# Fitting a helical minibinder to an arthropod DNA helicase

The surface to be covered is mostly helical. It runs along a stretch near the start of the target's sequence and continues onto a patch from further down the chain. The target is an ATP-dependent DNA helicase from an arthropod, possibly just one domain of it, and a 93-residue minibinder lays two helices against it.

The target's sequence: MFCIVRRETLNPILQMTEEIYNETLIMIEDMCLLIANKVLSCLGMTAPNRHMHDALNHELQREQQYDIEALAETVRTNVPQLNQQQRIAYDTLIEAVNSGSGGIYFLDAPGGTGKTFLISLLLARIRSRNDVALALASSGIAATLLEGGRTAHSALKLPLNMQITETPICNIAKNSAMAKILQVCKLIVWDECTMAHKRSLEALDRTLKDLRDNHNIFGGAMILLSGDFRQTLPVIPDQLLLMN

The binder's starting sequence: NDEDEKREAFKFYLIQVINNNLIPLIMRLLEIKIILAHMSKSEKERRKALRKELAEIKKRIRKYLAALRIVKLTDDDDALEGVRKFLEEEAQN

This is the structural model for those sequences.
Amino acid sequence: MFCIVRRETLNPILQMTEEIYNETLIMIEDMCLLIANKVLSCLGMTAPNRHMHDALNHELQREQQYDIEALAETVRTNVPQLNQQQRIAYDTLIEAVNSGSGGIYFLDAPGGTGKTFLISLLLARIRSRNDVALALASSGIAATLLEGGRTAHSALKLPLNMQITETPICNIAKNSAMAKILQVCKLIVWDECTMAHKRSLEALDRTLKDLRDNHNIFGGAMILLSGDFRQTLPVIPDQLLLMN
Amino acid sequence: NDEDEKREAFKFYLIQVINNNLIPLIMRLLEIKIILAHMSKSEKERRKALRKELAEIKKRIRKYLAALRIVKLTDDDDALEGVRKFLEEEAQN
């Protein structure tokens, strides 16, 4: 088939189709494990090859810098579009960021309430002022929806066998780029955070206390946890923000 | 009981439909991100078109994730039927 050869030559990204498909299955399986505690083979689907995972992430390298002018324009045009509940949450969180006092904030917002819009706007505001914000999510799909988003497990180098480790800590070297980010970031956002991530939050807490040389919870860093689990929280927040 | 078993089977079916719709969307999203990562910054019009397509794909993914959250959290048969109708309508677009 002569056309097939020409198509590969004209679109070299098609050479990565297998890797893209496999990464897609990993993201779907992680979500199915979260939602239904089932792997894809139990759902009659092809199981992904998790040994291929890191190759695609390397190709998706994050952009080295944000377009500060574009982010400032986004903030200017979109902040007036917030409804009352969103604006109260936005103003509260931005005031907390500016105070520098840290704290644990939880955004309890069902889907369709503009949670992703609000989080995206917070990230844009902080980054538009040339400050650092770390965007984390519990699943690969949720991470892809956040600008500069990463899974918490990958970004924080969370240990394997977290449940059997008595005092878990993030495997982040003190001279690493992520260590520097954790030391200086104005906000850490963790979307889709639930009680299942309590041990991961404990690892982050220990790591931040060590990296920031600060005995306050999370080393005095400001943490925004976003979830849709209204009955139990993975930590006691300083402020619970509800959007219904 | 039989009602609970029927509801769980329906939830399982809805999750399968949602996953099958998410696969092509996530694949295209990843493809666009790779194209943008290797594209010259001087190709401003093509970058703008791809970012517009990416934004539309993200909107569709968010709709399916919202549907999945409803399926996880509810035992309300009317809400589950609403998800089924949404999936039927979305597949026609």
């Amino acid at each position: 088939m002569f056309c097939i050869v020409r198509r590969e030559t004209l679109n070299p990204i098609l050479q990565m189709t297998e890797e893209i498909y496999n990464e897609t299955l990993i993201m779907i399986e992680d979500m199915c494990l979260l939602i239904a505690n089932k792997v894809l083979s139990c759902l009659g689907m092809t199981a992904p090859n998790r040994h291929m995972h890191d190759a695609l992430n390397h190709e998706l390298q994050r952009e080295q810098q944000y377009d500060i002018e574009a982010l400032a324009e986004t903030v200017r045009t979109n902040v007036p579009q917030l409804n009352q509940q969103q604006r109260i949450a936005y103003d509260t969180l931005i005031e907390a960021v500016n105070s520098g006092s840290g704290g644990i904030y939880f955004l309890d917002a069902p889907g369709g309430t503009g949670k992703t819009f609000l989080i995206s706007l917070l990230l844009a505001r902080i980054r538009s002022r040339n400050d650092v914000a770390l965007a984390l999510a519990s699943s690969g799909i949720a991470a892809t929806l956040l600008e500069g988003g990463r899974t918490a497990h990958s970004a924080l180098k969370l240990p394997l066998n977290m449940q059997i480790t008595e005092t878990p800590i993030c495997n982040i070297a003190k001279n690493s780029a992520m260590a520097k980010i954790l030391q200086v970031c104005k906000l850490i956002v963790w979307d889709e955070c639930t009680m299942a991530h309590k041990r991961s939050l404990e690892a982050l807490d220990r790591t931040l206390k060590d990296l920031r040389d600060n005995h306050n919870i999370f080393g005095g860093a400001m943490i925004l946890l976003s979830g849709d689990f209204r009955q139990t929280l993975p930590v006691i927040p300083d402020q619970l923000l509800l959007m219904n | 009981n039989d009602e609970d078993e029927k509801r769980e089977a329906f939830k399982f079916y809805l999750i399968q439909v949602i996953n099958n719709n998410l696969i092509p969307l996530i694949m295209r999203l990843l493809e666009i991100k790779i194209i943008l990562a290797h594209m010259s910054k001087s190709e401003k019009e093509r970058r703008k078109a791809l970012r517009k397509e990416l934004a539309e794909i993200k909107k569709r993914i968010r709709k399916y994730l919202a549907a999945l959250r409803i399926v996880k959290l509810t035992d309300d048969d009317d809400a589950l039927e609403g998800v089924r109708k949404f999936l039927e309508e979305e597949a026609q677009n």

Every structure and every effect on binding described here is computed, so however plausible, each remains a prediction. Each variant is made from the best design so far, the incumbent, and compared with it. Mutations always belong to the binder.

## Where the two helices meet the target

What happens with L29M, in the first helix, where the leucine rests against the target's T144? The variant ranks lower than the starting design. Methionine keeps the contact, and the binder's K33 now packs against T144 too, so the contacts do not explain the predicted loss.

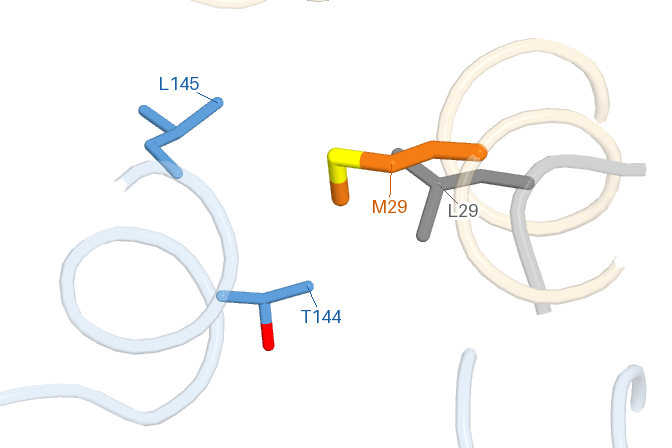
L29M beside the target's T144 and L145, with the old side chain in gray, the new one in orange and target residues in blue. Each close-up shows one of several predicted models, with close polar atoms joined by dashes; the description keeps to bonds found in a majority of the models.

R69, in the second helix, sits near another positive charge, the target's K115, so what does R69V do? It is predicted to diminish binding sharply, and the variant has no reliable placement on the target. Removing a possible repulsion is not enough; a short, nonpolar valine may be a poor match for such charged surroundings.

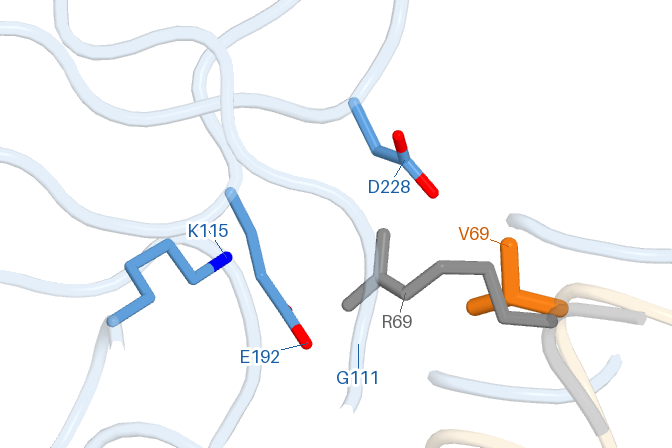
R69V, laid onto the earlier design's pose, with the target's G111, K115, E192 and D228.

How does L22Y+I26Q+K58F fare, given that L22 grazes the target's I28, I26 packs against its T24, I28 and I141, and K58 lies on its L145? The calculation strongly disfavors it, and the complex cannot be modelled with confidence. A polar glutamine among greasy neighbors could be costly, but this variant cannot divide the blame among three mutations.

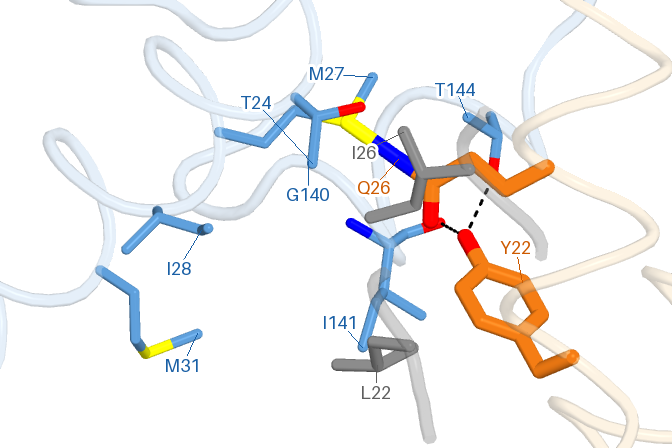
I26Q and L22Y among target residues including T24, I28 and I141.

What of F12L+R46Y+L65V, where F12 touches the target's K38 and L43, R46 has no steady partner, and L65 packs against the target's I141? This variant is superior by the score and becomes the incumbent. L12 keeps only the L43 contact, and V65 just brushes I141. Y46 packs against the target's I4 and hydrogen-bonds to its backbone, while the binder's R62 loses touch with the target's T116. The new contact may help, or the smaller side chains may let the helices settle, but no single mutation can take the credit.

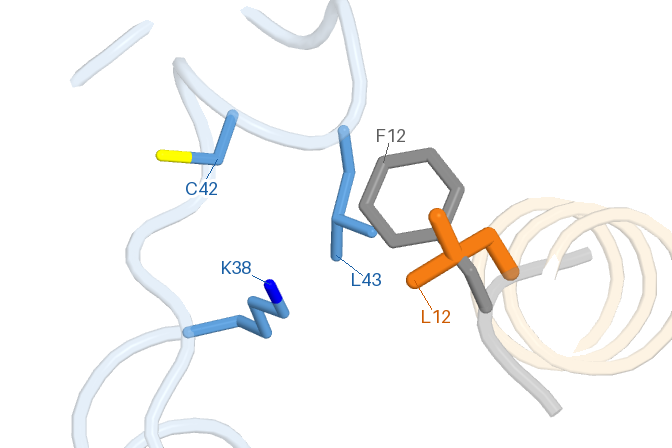
F12L with the target's K38, C42 and L43.

## Along the first helix

What does L22Y do alone, replacing a leucine that only skims the target's I28? The result is a predicted loss. Tyrosine packs against both I28 and I141 of the target, so it touches more and still ranks lower. Perhaps the ring crowds its neighbors, or its hydroxyl is poorly accommodated between two isoleucines.

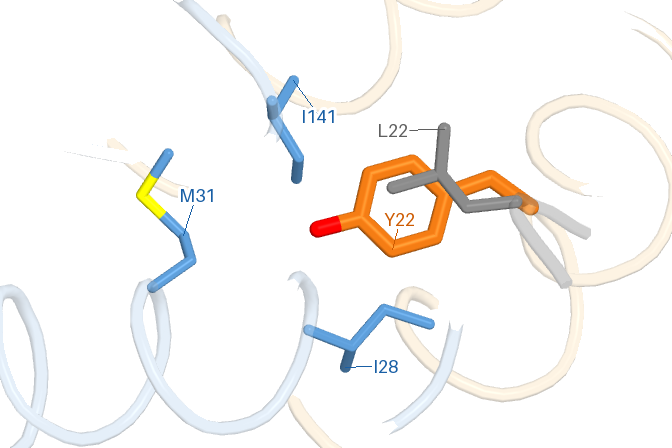
L22Y with the target's I28, M31 and I141.

And I15A, which shortens a side chain in faint contact with the target's C32, A36 and L43? It ranks far lower, with no dependable docked arrangement. Such light contacts hardly account for so large an effect. The isoleucine may fill space at the edge of the interface or support the binder's own fold.

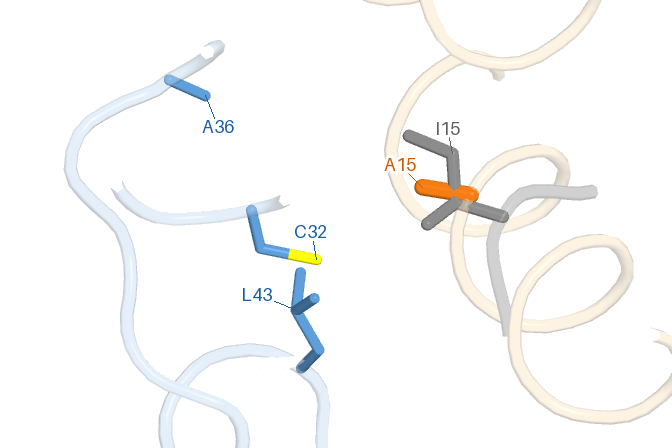
I15A with the target's C32, A36 and L43.

L30 nestles against the target's I20, E23 and M27; what comes of exchanging it for its isomer, L30I? The predicted loss is large, and the binder's position becomes uncertain. Size and greasiness are unchanged, which points to shape. Isoleucine branches right beside the backbone, and may fit badly where leucine's more distant fork reaches the target.

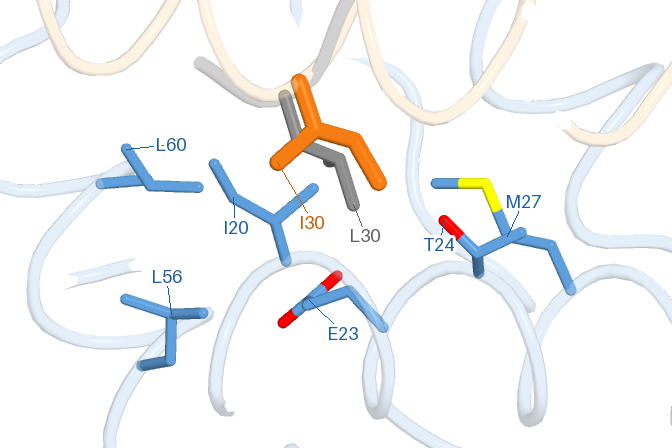
L30I among target residues including I20, E23, M27 and L60.

## The second helix and the loops

In the incumbent, K58 packs against the target's L145 and forms a salt bridge with its E147, so how does K58F do by itself? It is strongly disfavored by the calculation, which finds no convincing complex. Lysine offers a flexible hydrocarbon stem to the leucine and a charged tip to the glutamate, and phenylalanine cannot supply the second. This mutation may have been enough to sink the earlier triple that contained it.

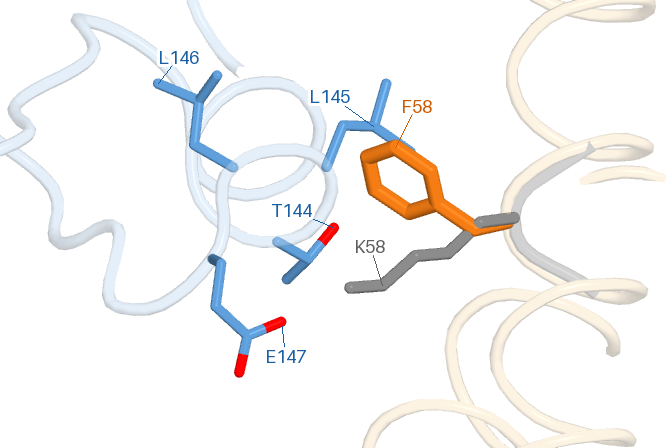
K58F, laid onto the earlier design's pose, with the target's T144, L145, L146 and E147.

K72 packs against the target's I35 and hydrogen-bonds to its backbone, so what does the same exchange do there, as K72F? It is predicted to boost binding, and the variant takes over as incumbent. The ring loses the hydrogen bond but touches the target's C32, I35, A36 and L43. The binder's L73 also reaches that I35, while its I23 slips off the target's I28. Unlike K58, this lysine had no salt bridge to give up, and covering a nonpolar patch probably outweighs one hydrogen bond.

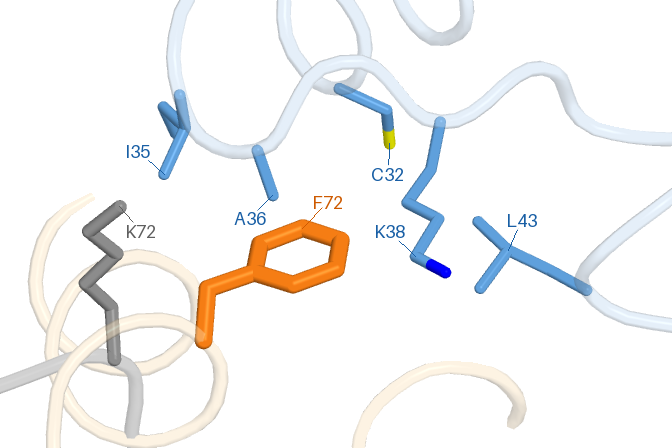
K72F with the target's C32, I35, A36, K38 and L43.

What about L73I next door, where the leucine now leans on the target's I35? The ranking is essentially unchanged, and the incumbent stays. Isoleucine makes no lasting contact, although far away the binder's I34 picks up the target's I13. The contact at position 73 seems to be dispensable.

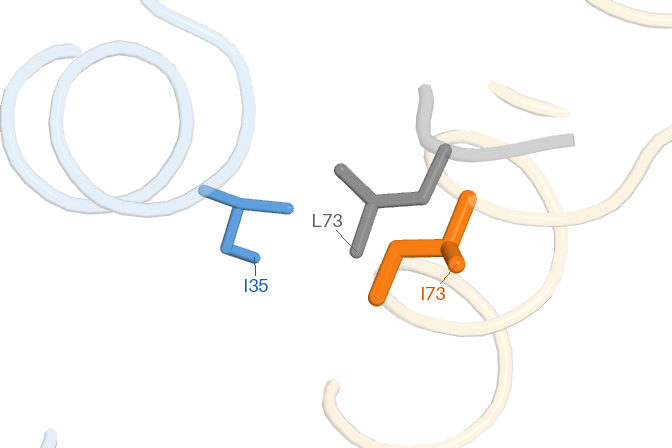
L73I with the target's I35.

By now R69 packs against the target's I35 and pairs with its E192, so how does R69F turn out? It is far inferior by the score, and no trustworthy pose emerges. Both a small and a large nonpolar replacement have now fared badly here. The shared lack of a long, charged side chain is a likelier cause than size alone.

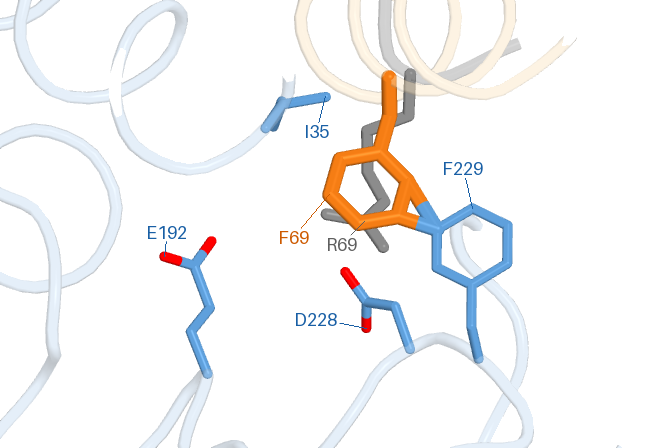
R69F with the target's I35, E192, D228 and F229.

Does K41F matter, in a binder loop where the lysine packs against and hydrogen-bonds to the target's Q65? The calculation sees little difference, so the lysine remains. Phenylalanine scarcely reaches Q65. A hydrogen bond on the fringe, where water can compete for it, is probably worth little.

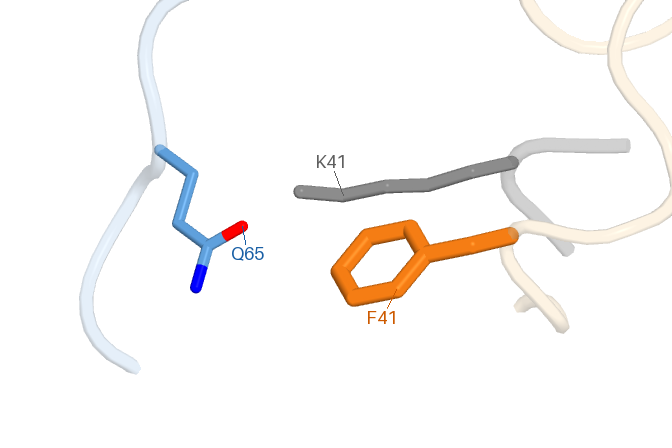
K41F with the target's Q65.

## Around the target's I28 and M31

What follows from N19I, in the first helix, where asparagine lies against the target's I28 and M45? The calculation favors it, making this the new incumbent. Isoleucine touches the same two residues, so the difference is probably chemical. An amide pressed against nonpolar side chains sheds water without gaining hydrogen-bond partners there, whereas a hydrocarbon suits them.

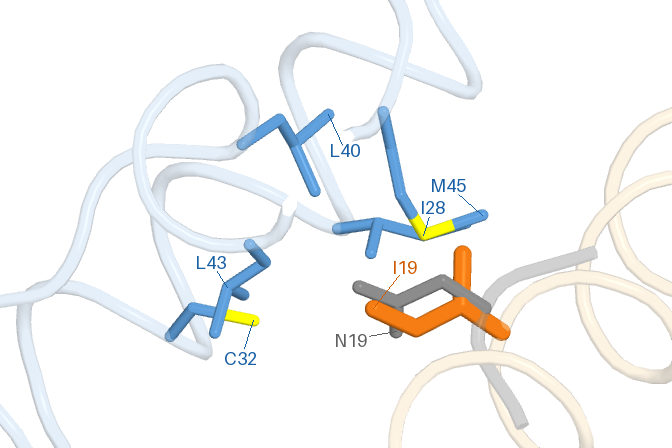
N19I with the target's I28, C32, L40, L43 and M45.

What about T74S, at a loop threonine with no regular contact with the target? The variant ranks about level and is not carried forward. Serine makes no steady contact either, so dropping a methyl group here presumably leaves the interface alone.

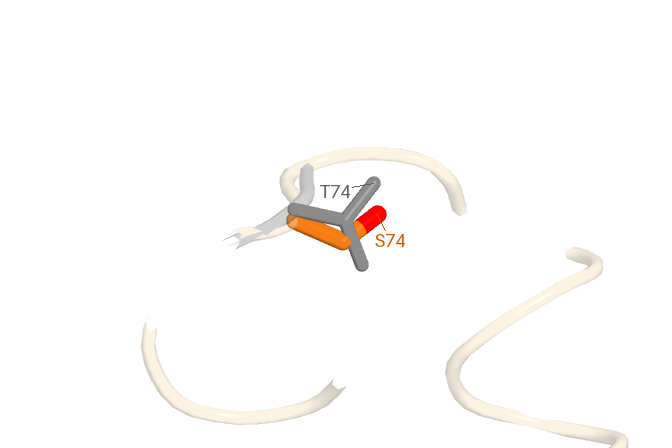
T74S, with no target residue close enough to be drawn.

L68, in the second helix, only brushes the target's M31 and C32, so what is the effect of L68R? Binding is predicted to diminish greatly, and the model no longer places the binder with confidence. Arginine probably forces a bulky, charged group into a nonpolar space. As with I15, light contact is no guarantee that a position is free to change.

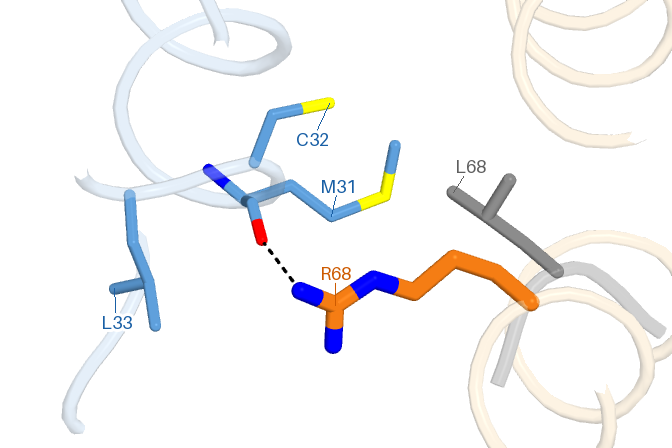
L68R with the target's M31, C32 and L33.

## The face spanning T24 and T144

Consider I23L+I26M+Y46N: I23 touches the target's Y21, T24 and L25, I26 touches its T24, M27, I28 and I141, and Y46 no longer has a steady partner. What do the three do together? There is no clear predicted change, and the incumbent holds. L23 trades Y21 for I28, M26 keeps the same partners, and N46 stays out of contact. Nonpolar exchanges seem tolerable at 23 and 26, and the tyrosine seems unnecessary by now, though opposing effects could be cancelling.

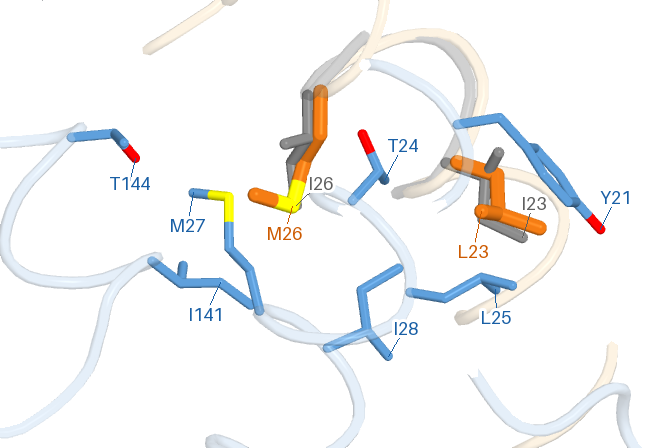
I26M and I23L among target residues including Y21, T24, L25, I28 and I141.

What does the bulkier I23Y do to that same isoleucine, lying on the target's Y21, T24 and L25? It too ranks about the same and is set aside. Tyrosine keeps L25 but otherwise turns to the target's I28 and M45. Elsewhere, the binder's R62 gains the target's L145, and its K41 loses the hydrogen bond to Q65. There appears to be room for the ring, which exchanges one set of contacts for a comparable one.

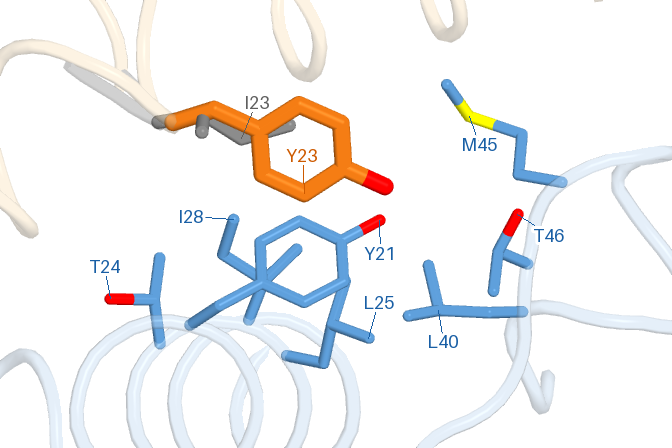
I23Y among target residues including Y21, T24, L25, I28 and M45.

What does L29M do in the present incumbent, where the leucine still rests on the target's T144? This time it brings a predicted gain and is kept. Methionine again touches T144, so the contacts do not explain the reversal. The intervening mutations may have shifted the binder subtly, and the verdict on this exchange evidently depends on the design that receives it.

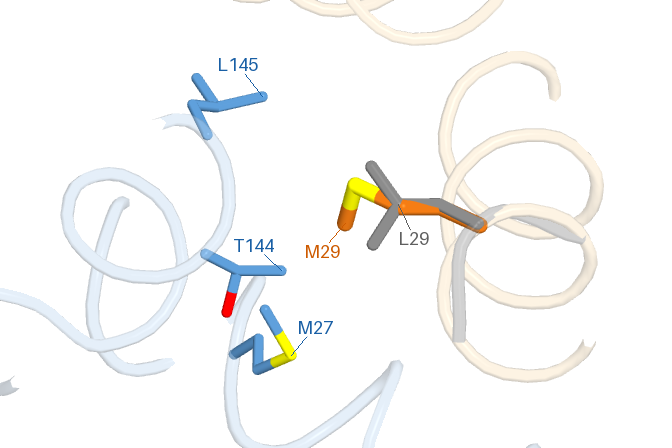
L29M with the target's M27, T144 and L145.

## The interface as a whole

That variant is the best overall, carrying F12L+N19I+L29M+R46Y+L65V+K72F. It ranks far higher than the starting design, and its interface is predicted with confidence.

Its sequence: NDEDEKREAFKLYLIQVIINNLIPLIMRMLEIKIILAHMSKSEKEYRKALRKELAEIKKRIRKYVAALRIVFLTDDDDALEGVRKFLEEEAQN

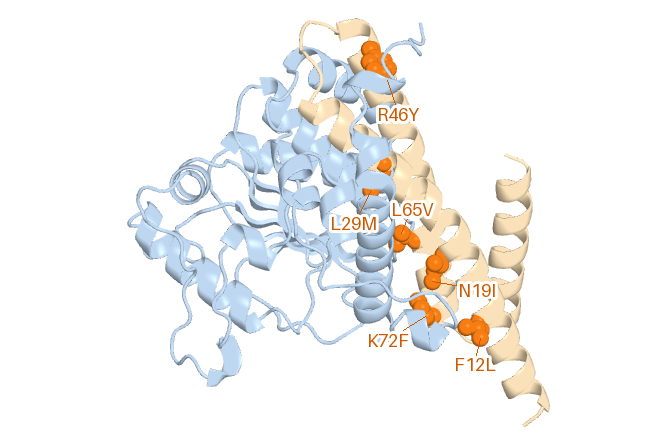
The whole final complex, with the target in pale blue, the binder in pale orange and side chains that differ from the start as orange spheres.

So what does this target want? The predictions favor a continuous nonpolar face on the binder's first helix. L12 and I15 meet the target's L43, and I19 covers its I28 and M45. The binder's I23, I26, M27 and L30 follow the target's helix from I20 to I28, while M29 rests on its T144. Position 19 prefers isoleucine to asparagine, 30 prefers leucine to its isomer, and 23 accepts several shapes. The binder's Q16, K33 and H38 add hydrogen bonds, though none was tested by mutation.

On the second helix, the predictions favor an aromatic ring at 72, over the target's C32, I35, A36 and L43, and retention of leucine at 68. They also favor long, positive side chains at 58, which pairs with the target's E147, and at 69, which lies on its I35 near charged residues. Binder positions 41, 73 and 74 appear forgiving.

What the calculations discourage is replacing K58 or R69 with nonpolar residues, putting a charge at 68, shrinking I15 to alanine, branching next to the backbone at 30, or enlarging L22 to tyrosine.